# Reading a minibinder interface, one side chain at a time

The starting design was a helical minibinder of 76 residues, set against a glutamine amidotransferase domain-containing protein from the DPANN group. Nothing here was measured in an experiment: the structures and binding effects are all computational predictions.

Target sequence: MILIINLNKYKLHDLEFIRPITDLLDDSKVIHYKTLKRKDLEKADKVIIAGTSLKDSDYLKELDKFSWIKSYRKPFLGICAGMQILGLIHGAKLKKAKEIGVTKLKTKTDSMLKKITQAYSLHQYSITLPKGFTKLAESDKCIHAIKKDNLYGVLFHPEVINKELIKKDIICI

Starting binder sequence: QEKEFFENFIRVAEKAEEYFNNGEIPEDLKKEIKALIKRAAKIFGVEFSESILNDPDEALQFMFFLSHYLRDKYLQ

Structure prediction before any mutation:
């Protein structure tokens, strides 16, 4: 069972950021970050933190609710806002970088992302690289993917373009 | 009928993307976008705040993302 953590302030945005992910997965459960319990994490085989609206920054005010990521040892993927959370709890800082639409990527050739040349972006900020993380991808403007052990973050939206990253468990291995 | 609505939704989203990349979006198109979002929310049975429709970036976000989802799911 793959646990999908919902960041949305408004349920309308589930159509954009949640349903495209759940439709790619056979066995998933969606839980909002404000109601997440430790037992939910213990039951999960993998965790995905979905992105959210450009104008939804409420999750940034509640970063303490994500401290469990530092000790999480199963496959983990943070998408867009999820990458921001991953980086910020590990000491990264927000970095202004607005990208909306198809974005060209340069990827690390010895990574699982090596075949990806473009992605779909919807963000106003990226992050600086947190200590101990490897940069796996970048655009002309900012970092687009990071990794440390089991923890992966991508700034782009694979639920829109590059769906194999979710459907094939490439990142969530 | 829903297929016709989805095809129209996608067509409008593609048109909005052209204007987004090349200029300002016409007011008539903004009104059409607002109506499409309201109808999509009703079809999918989701509540929403009208304030989302007042932010042009958030409205365009919805159009772009939902159009990709609709194309993949229903129109292939």
């Amino acid at each position: 069972m793959i646990l999908i953590i919902n960041l949305n302030k408004y349920k309308l945005h589930d159509l954009e950021f949640i349903r495209p992910i759940t439709d790619l997965l056979d066995d998933s459960k969606v839980i909002h970050y404000k109601t997440l319990k430790r037992k939910d994490l213990e039951k999960a085989d993998k965790v995905i933190i979905a992105g959210t609206s450009l104008k939804d920054s409420d999750y940034l005010k509640e970063l303490d609710k994500f401290s469990w990521i530092k000790s999480y040892r199963k496959p983990f993927l943070g998408i867009c806002a999820g990458m921001q959370i991953l980086g910020l709890i590990h000491g990264a800082k927000l970095k202004k970088a607005k990208e909306i639409g198809v974005t060209k990527l340069k990827t690390k050739t010895d990574s699982m992302l090596k075949k990806i040349t473009q992605a779909y972006s919807l963000h106003q900020y990226s992050i600086t690289l947190p200590k101990g993380f490897t940069k796996l991808a970048e655009s002309d403007k900012c970092i687009h993917a990071i990794k440390k052990d089991n923890l992966y973050g991508v700034l782009f939206h694979p639920e829109v373009i590059n769906k194999e990253l979710i459907k094939k468990d490439i990142i969530c291995i | 009928q829903e297929k016709e609505f989805f095809e129209n939704f996608i067509r409008v989203a593609e048109k909005a993307e052209e204007y987004f990349n090349n200029g300002e979006i016409p007011e008539d198109l903004k009104k059409e976008i607002k109506a499409l979002i309201k109808r999509a929310a009703k079809i999918f049975g989701v509540e929403f705040s009208e304030s989302i429709l007042n932010d042009p970036d958030e409205a365009l976000q919805f159009m772009f993302f939902l159009s990709h989802y609709l194309r993949d799911k229903y129109l292939q």

The binder's fourth helix made most of the contacts, lying along the target's helical stretch from Leu12 to Asp23 and reaching its strand residues Tyr120 and Leu122. Binder residues from Phe44 to Ile52 gathered around the target's Tyr10, Leu12 and Leu15. Salt bridges flanked the site, joining the binder's Asp55 and Asp57 to target Lys55, its Asp72 to target Lys163, and its Lys73 to target Asp23.

Each mutant carried one binder substitution and was compared with the baseline, the best design up to that point.

## 1. Histidine in place of Glu58

The predicted effect of histidine at position 58 was strongly negative, so the starting design remained the baseline. In the binder's fourth helix, Glu58 had hydrogen-bonded to the target's His13 and Ser53 while resting against its Lys55. Histidine kept only the lysine contact, and binder Ile52 also lost touch with target Leu12. A rigid ring probably could not reproduce the bonding of a flexible carboxylate.

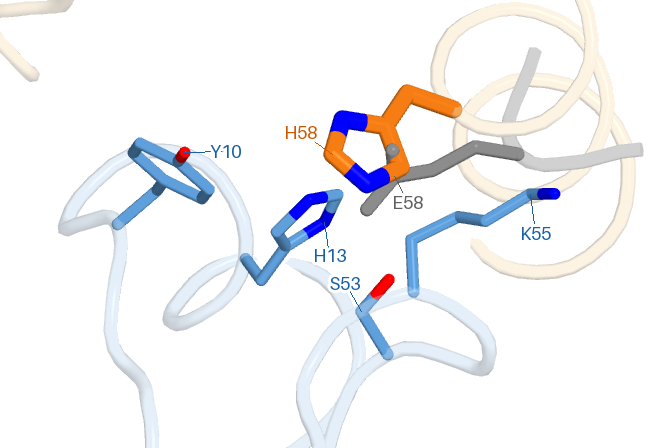
Histidine (orange) in place of Glu58 (gray), with the target's Tyr10, His13, Ser53 and Lys55 in blue. The close-ups each come from a single predicted structure, whose polar contacts are dashed; some don't hold up in repeat predictions, and the text doesn't count them.

## 2. Asparagine in place of Phe65

Asparagine at position 65 was computed to be highly favorable, and this mutant became the baseline. Phe65, midway along the fourth helix, had pressed against the target's Glu16, Phe17, Tyr120, Leu122, His157 and Val160. Asparagine gave up most of that packing but formed hydrogen bonds to Glu16 and Tyr120. Despite its greasy neighbors, this spot apparently suited a small, neutral amide that could satisfy the target's polar groups.

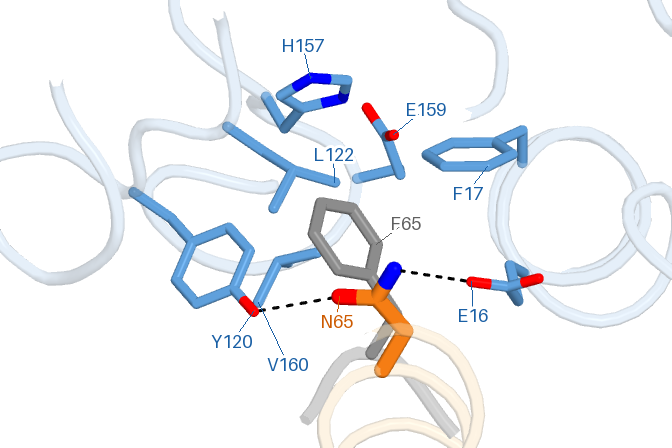
Asparagine in place of Phe65, with target residues including Glu16, Phe17, Tyr120 and Leu122.

## 3. Lysine in place of Phe62

With lysine at position 62, the predicted effect was sharply negative, and the substitution was dropped. Phe62, also in the fourth helix, had lain against the target's Leu12, Leu15 and Glu16. Lysine lost Leu15 but gained a hydrogen bond to target His13 and a salt bridge to Glu16. Those bonds may not have repaid the cost of putting a charge beside the leucines. The binder's Glu58 also ended up near the like-charged Glu16.

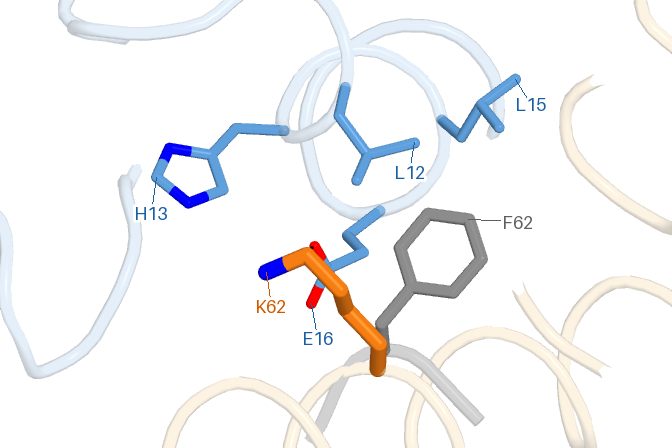
Lysine in place of Phe62, beside the target's Leu12, His13, Leu15 and Glu16.

## 4. Asparagine in place of Phe62

Asparagine at the same position was also computed to be very unfavorable and was not kept. It touched the target's Leu12 and Glu16 and made a backbone hydrogen bond with the latter, while binder Leu66 took up contact with target Leu15. Even without a charge, a polar group seemed poorly suited to this leucine-lined patch.

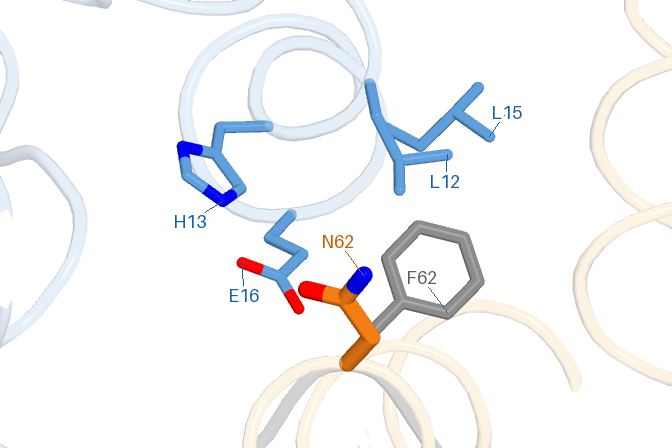
Asparagine in place of Phe62, with the target's Leu12, His13, Leu15 and Glu16.

## 5. Methionine in place of Phe62

Methionine had a negative predicted effect, though a milder one than lysine or asparagine, and Phe62 stayed. The new side chain lay against the target's Leu12, His13 and Glu16, again leaving Leu15 to binder Leu66. Its nonpolar character may have limited the penalty, but the contacts did not make clear why it fell short.

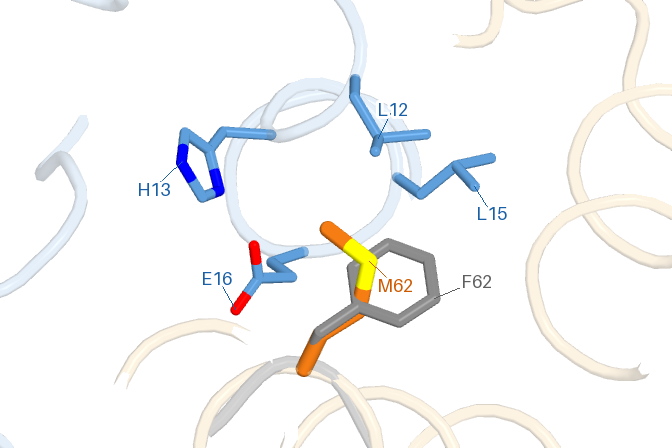
Methionine in place of Phe62, next to the target's Leu12, His13, Leu15 and Glu16.

## 6. Glutamate in place of Ile52

Glutamate at position 52 was computed to be roughly neutral, leaving the baseline unchanged. In this baseline, Ile52 of the third helix rested on the target's Tyr10, and glutamate did the same. That contact evidently did not require a hydrophobic side chain, perhaps because the charged tip could stay in water.

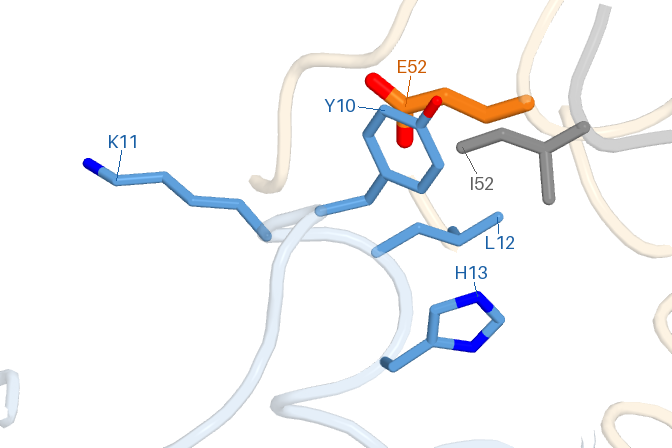
Glutamate in place of Ile52, near the target's Tyr10, Lys11, Leu12 and His13.

## 7. Phenylalanine in place of Tyr69

Phenylalanine at position 69 made little predicted difference, so tyrosine was retained. This fourth-helix residue still covered the target's Arg19, Pro20 and Asp23, but without a hydroxyl it lost the hydrogen bond to Asp23. That bond therefore seemed dispensable while the ring remained.

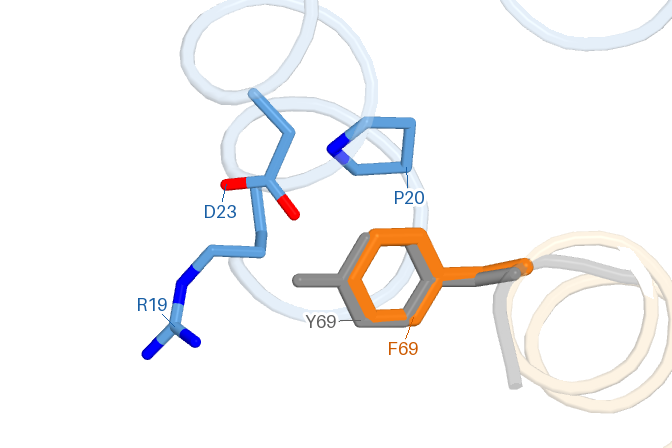
Phenylalanine in place of Tyr69, with the target's Arg19, Pro20 and Asp23.

## 8. Histidine in place of Gln61

The computed result for histidine at position 61 was unfavorable, and the baseline held. From the fourth helix, Gln61 had hydrogen-bonded to the target's Glu16, Ser53 and the backbone of Leu54. Histidine retained only a packing contact with target Leu122. Glutamine's reach, and its ability to donate and accept hydrogen bonds at once, likely made the difference.

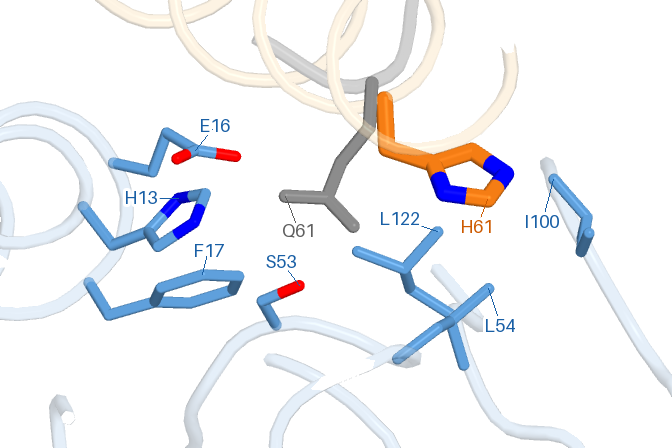
Histidine in place of Gln61, among target residues including Glu16, Ser53, Leu54 and Leu122.

## 9. Alanine in place of Phe62

Alanine at position 62 came out about even in the prediction and was not adopted. It only grazed the target's Leu12 and Glu16, while binder Leu66 made contact with target Leu15 and Glu16. Losing the ring or its Leu15 contact thus could not by itself explain the earlier penalties. What the other side chains introduced probably mattered more than what they removed.

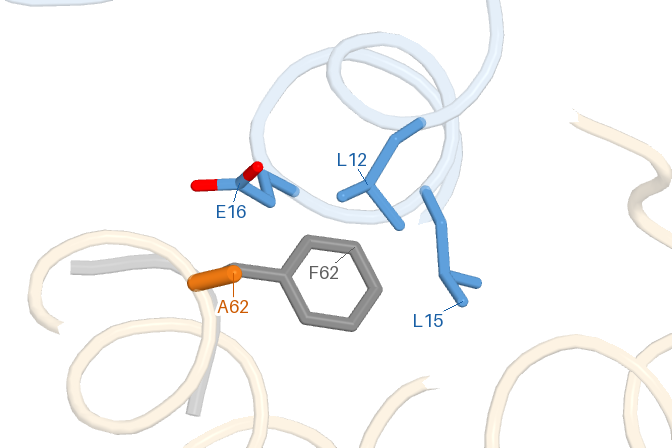
Alanine in place of Phe62, with the target's Leu12, Leu15 and Glu16.

## 10. Glutamate in place of Asn65

For glutamate at position 65, the predicted effect was large and negative, so Asn65 stayed. Glutamate still hydrogen-bonded to the target's Tyr120 and reached its Leu122, but the bond to target Glu16 disappeared. A carboxylate normally cannot donate a hydrogen bond as an amide does, and it would tend to repel that acidic neighbor.

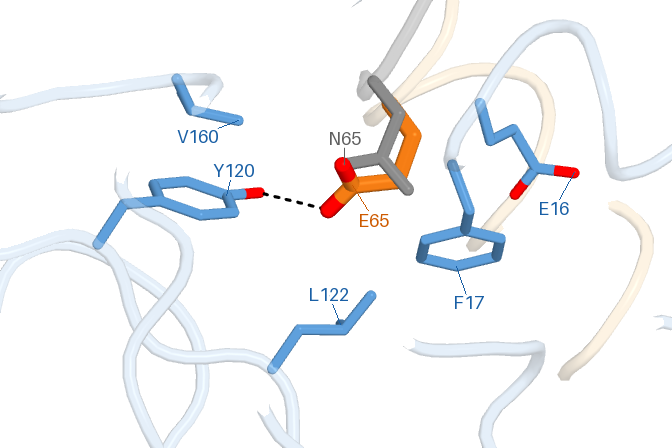
Glutamate in place of Asn65, with the target's Glu16, Phe17, Tyr120, Leu122 and Val160.

## 11. Histidine in place of Glu58, with Asn65 present

On this baseline too, histidine at position 58 was computed to be strongly unfavorable and was discarded. The hydrogen bonds to the target's His13 and Ser53 vanished again, leaving only packing against its Lys55. The same loss in both backgrounds supported the idea that these bonds anchored the helix.

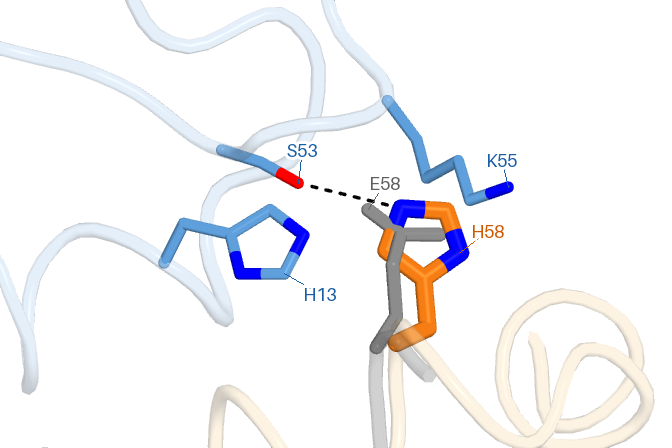
Histidine in place of Glu58, beside the target's His13, Ser53 and Lys55.

## 12. Tyrosine in place of Glu47

The predicted effect of tyrosine at position 47 was negligible, and the baseline stood. Glu47, in a binder loop, had only brushed the target's Lys11 and Leu12, and tyrosine merely skimmed Lys11. The position seemed too peripheral for its chemistry to matter much.

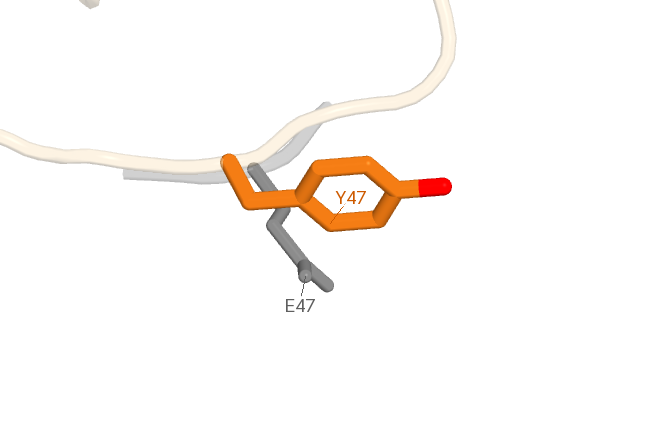
Tyrosine in place of Glu47, with no target residue close enough to be drawn.

## 13. Methionine in place of Phe20

Methionine at position 20 left the computed outcome essentially level and was not carried forward. Like phenylalanine, it reached from the binder's first helix to the target's Ile100. Either nonpolar side chain appeared adequate for this small hydrophobic contact.

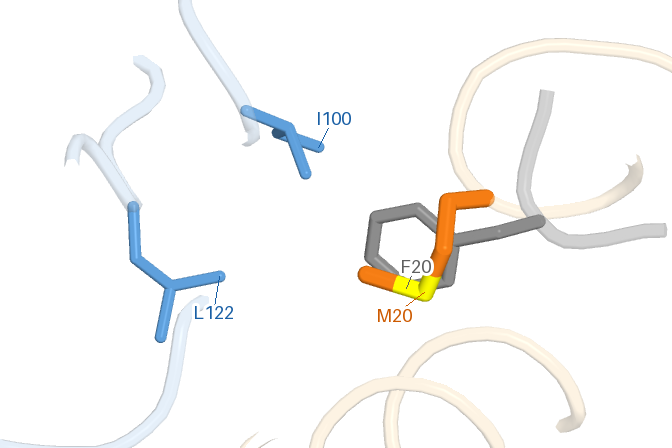
Methionine in place of Phe20, with the target's Ile100 and Leu122.

## 14. Tyrosine in place of Phe62

Tyrosine at position 62 was computed to be heavily unfavorable, so phenylalanine remained. It preserved the packing against the target's Leu12, Leu15 and Glu16 and even hydrogen-bonded to the Leu12 backbone. The contacts alone did not explain such a drop. Still, as with lysine and asparagine, a polar group had entered this patch, and burying it may have been costly.

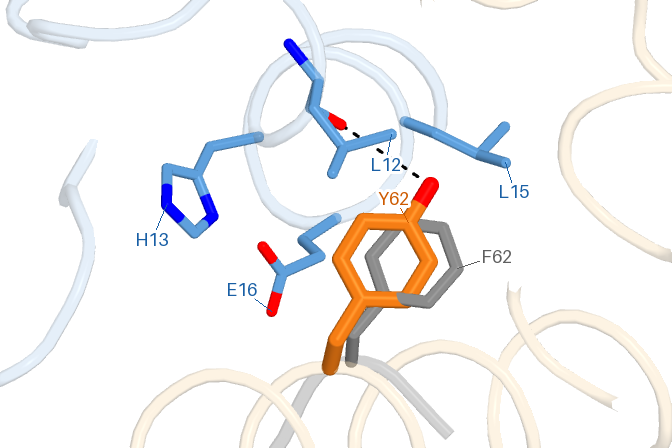
Tyrosine in place of Phe62, with the target's Leu12, His13, Leu15 and Glu16.

## 15. Serine in place of Phe48

Serine at position 48 had a positive predicted effect, making this mutant the new baseline. Phe48, in the loop before the third helix, had leaned on the target's Leu12, which serine scarcely reached. However, binder Ser49 now met Leu12, binder Ser51 hydrogen-bonded to target Tyr10, and binder Phe20 touched target Leu122. Removing the bulky ring may have let the loop settle closer to the target.

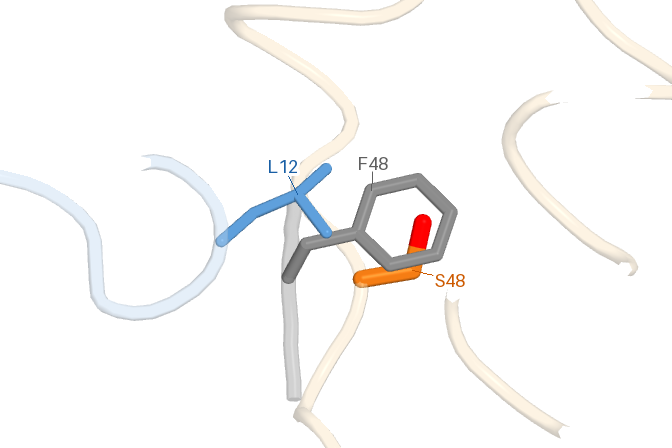
Serine in place of Phe48, with the target's Leu12.

## What this target wants from a binder

The best design combined asparagine in place of Phe65 with serine in place of Phe48. It was computed to be far more favorable than the start, and its interface was predicted with confidence.

Final binder sequence: QEKEFFENFIRVAEKAEEYFNNGEIPEDLKKEIKALIKRAAKIFGVESSESILNDPDEALQFMFNLSHYLRDKYLQ

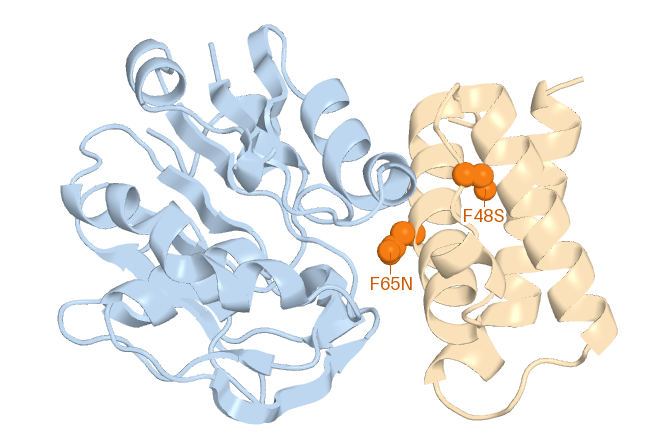
The whole final complex, with the target pale blue, the binder pale orange and the substituted side chains Ser48 and Asn65 as orange spheres.

The predictions favored a polar core along the binder's fourth helix: glutamate at 58 for the target's His13 and Ser53, glutamine at 61 for its Glu16, Ser53 and Leu54 backbone, and asparagine at 65 for its Glu16 and Tyr120. They argued against histidine at 58 or 61, and against phenylalanine or glutamate at 65.

Beside the target's Leu12 and Leu15, the predictions favored phenylalanine or alanine at binder position 62. Methionine did worse there, and lysine, asparagine and tyrosine much worse despite new hydrogen bonds. In the nearby loop, a small serine at 48 was preferred to phenylalanine.

Binder positions 20, 47, 52 and 69 each tolerated the one alternative tried. The flanking salt bridges persisted in the best design, but their contribution was never tested directly. Overall, the predictions favored precisely placed hydrogen-bonding groups around the target's Glu16 and Ser53, with polar side chains kept out of position 62.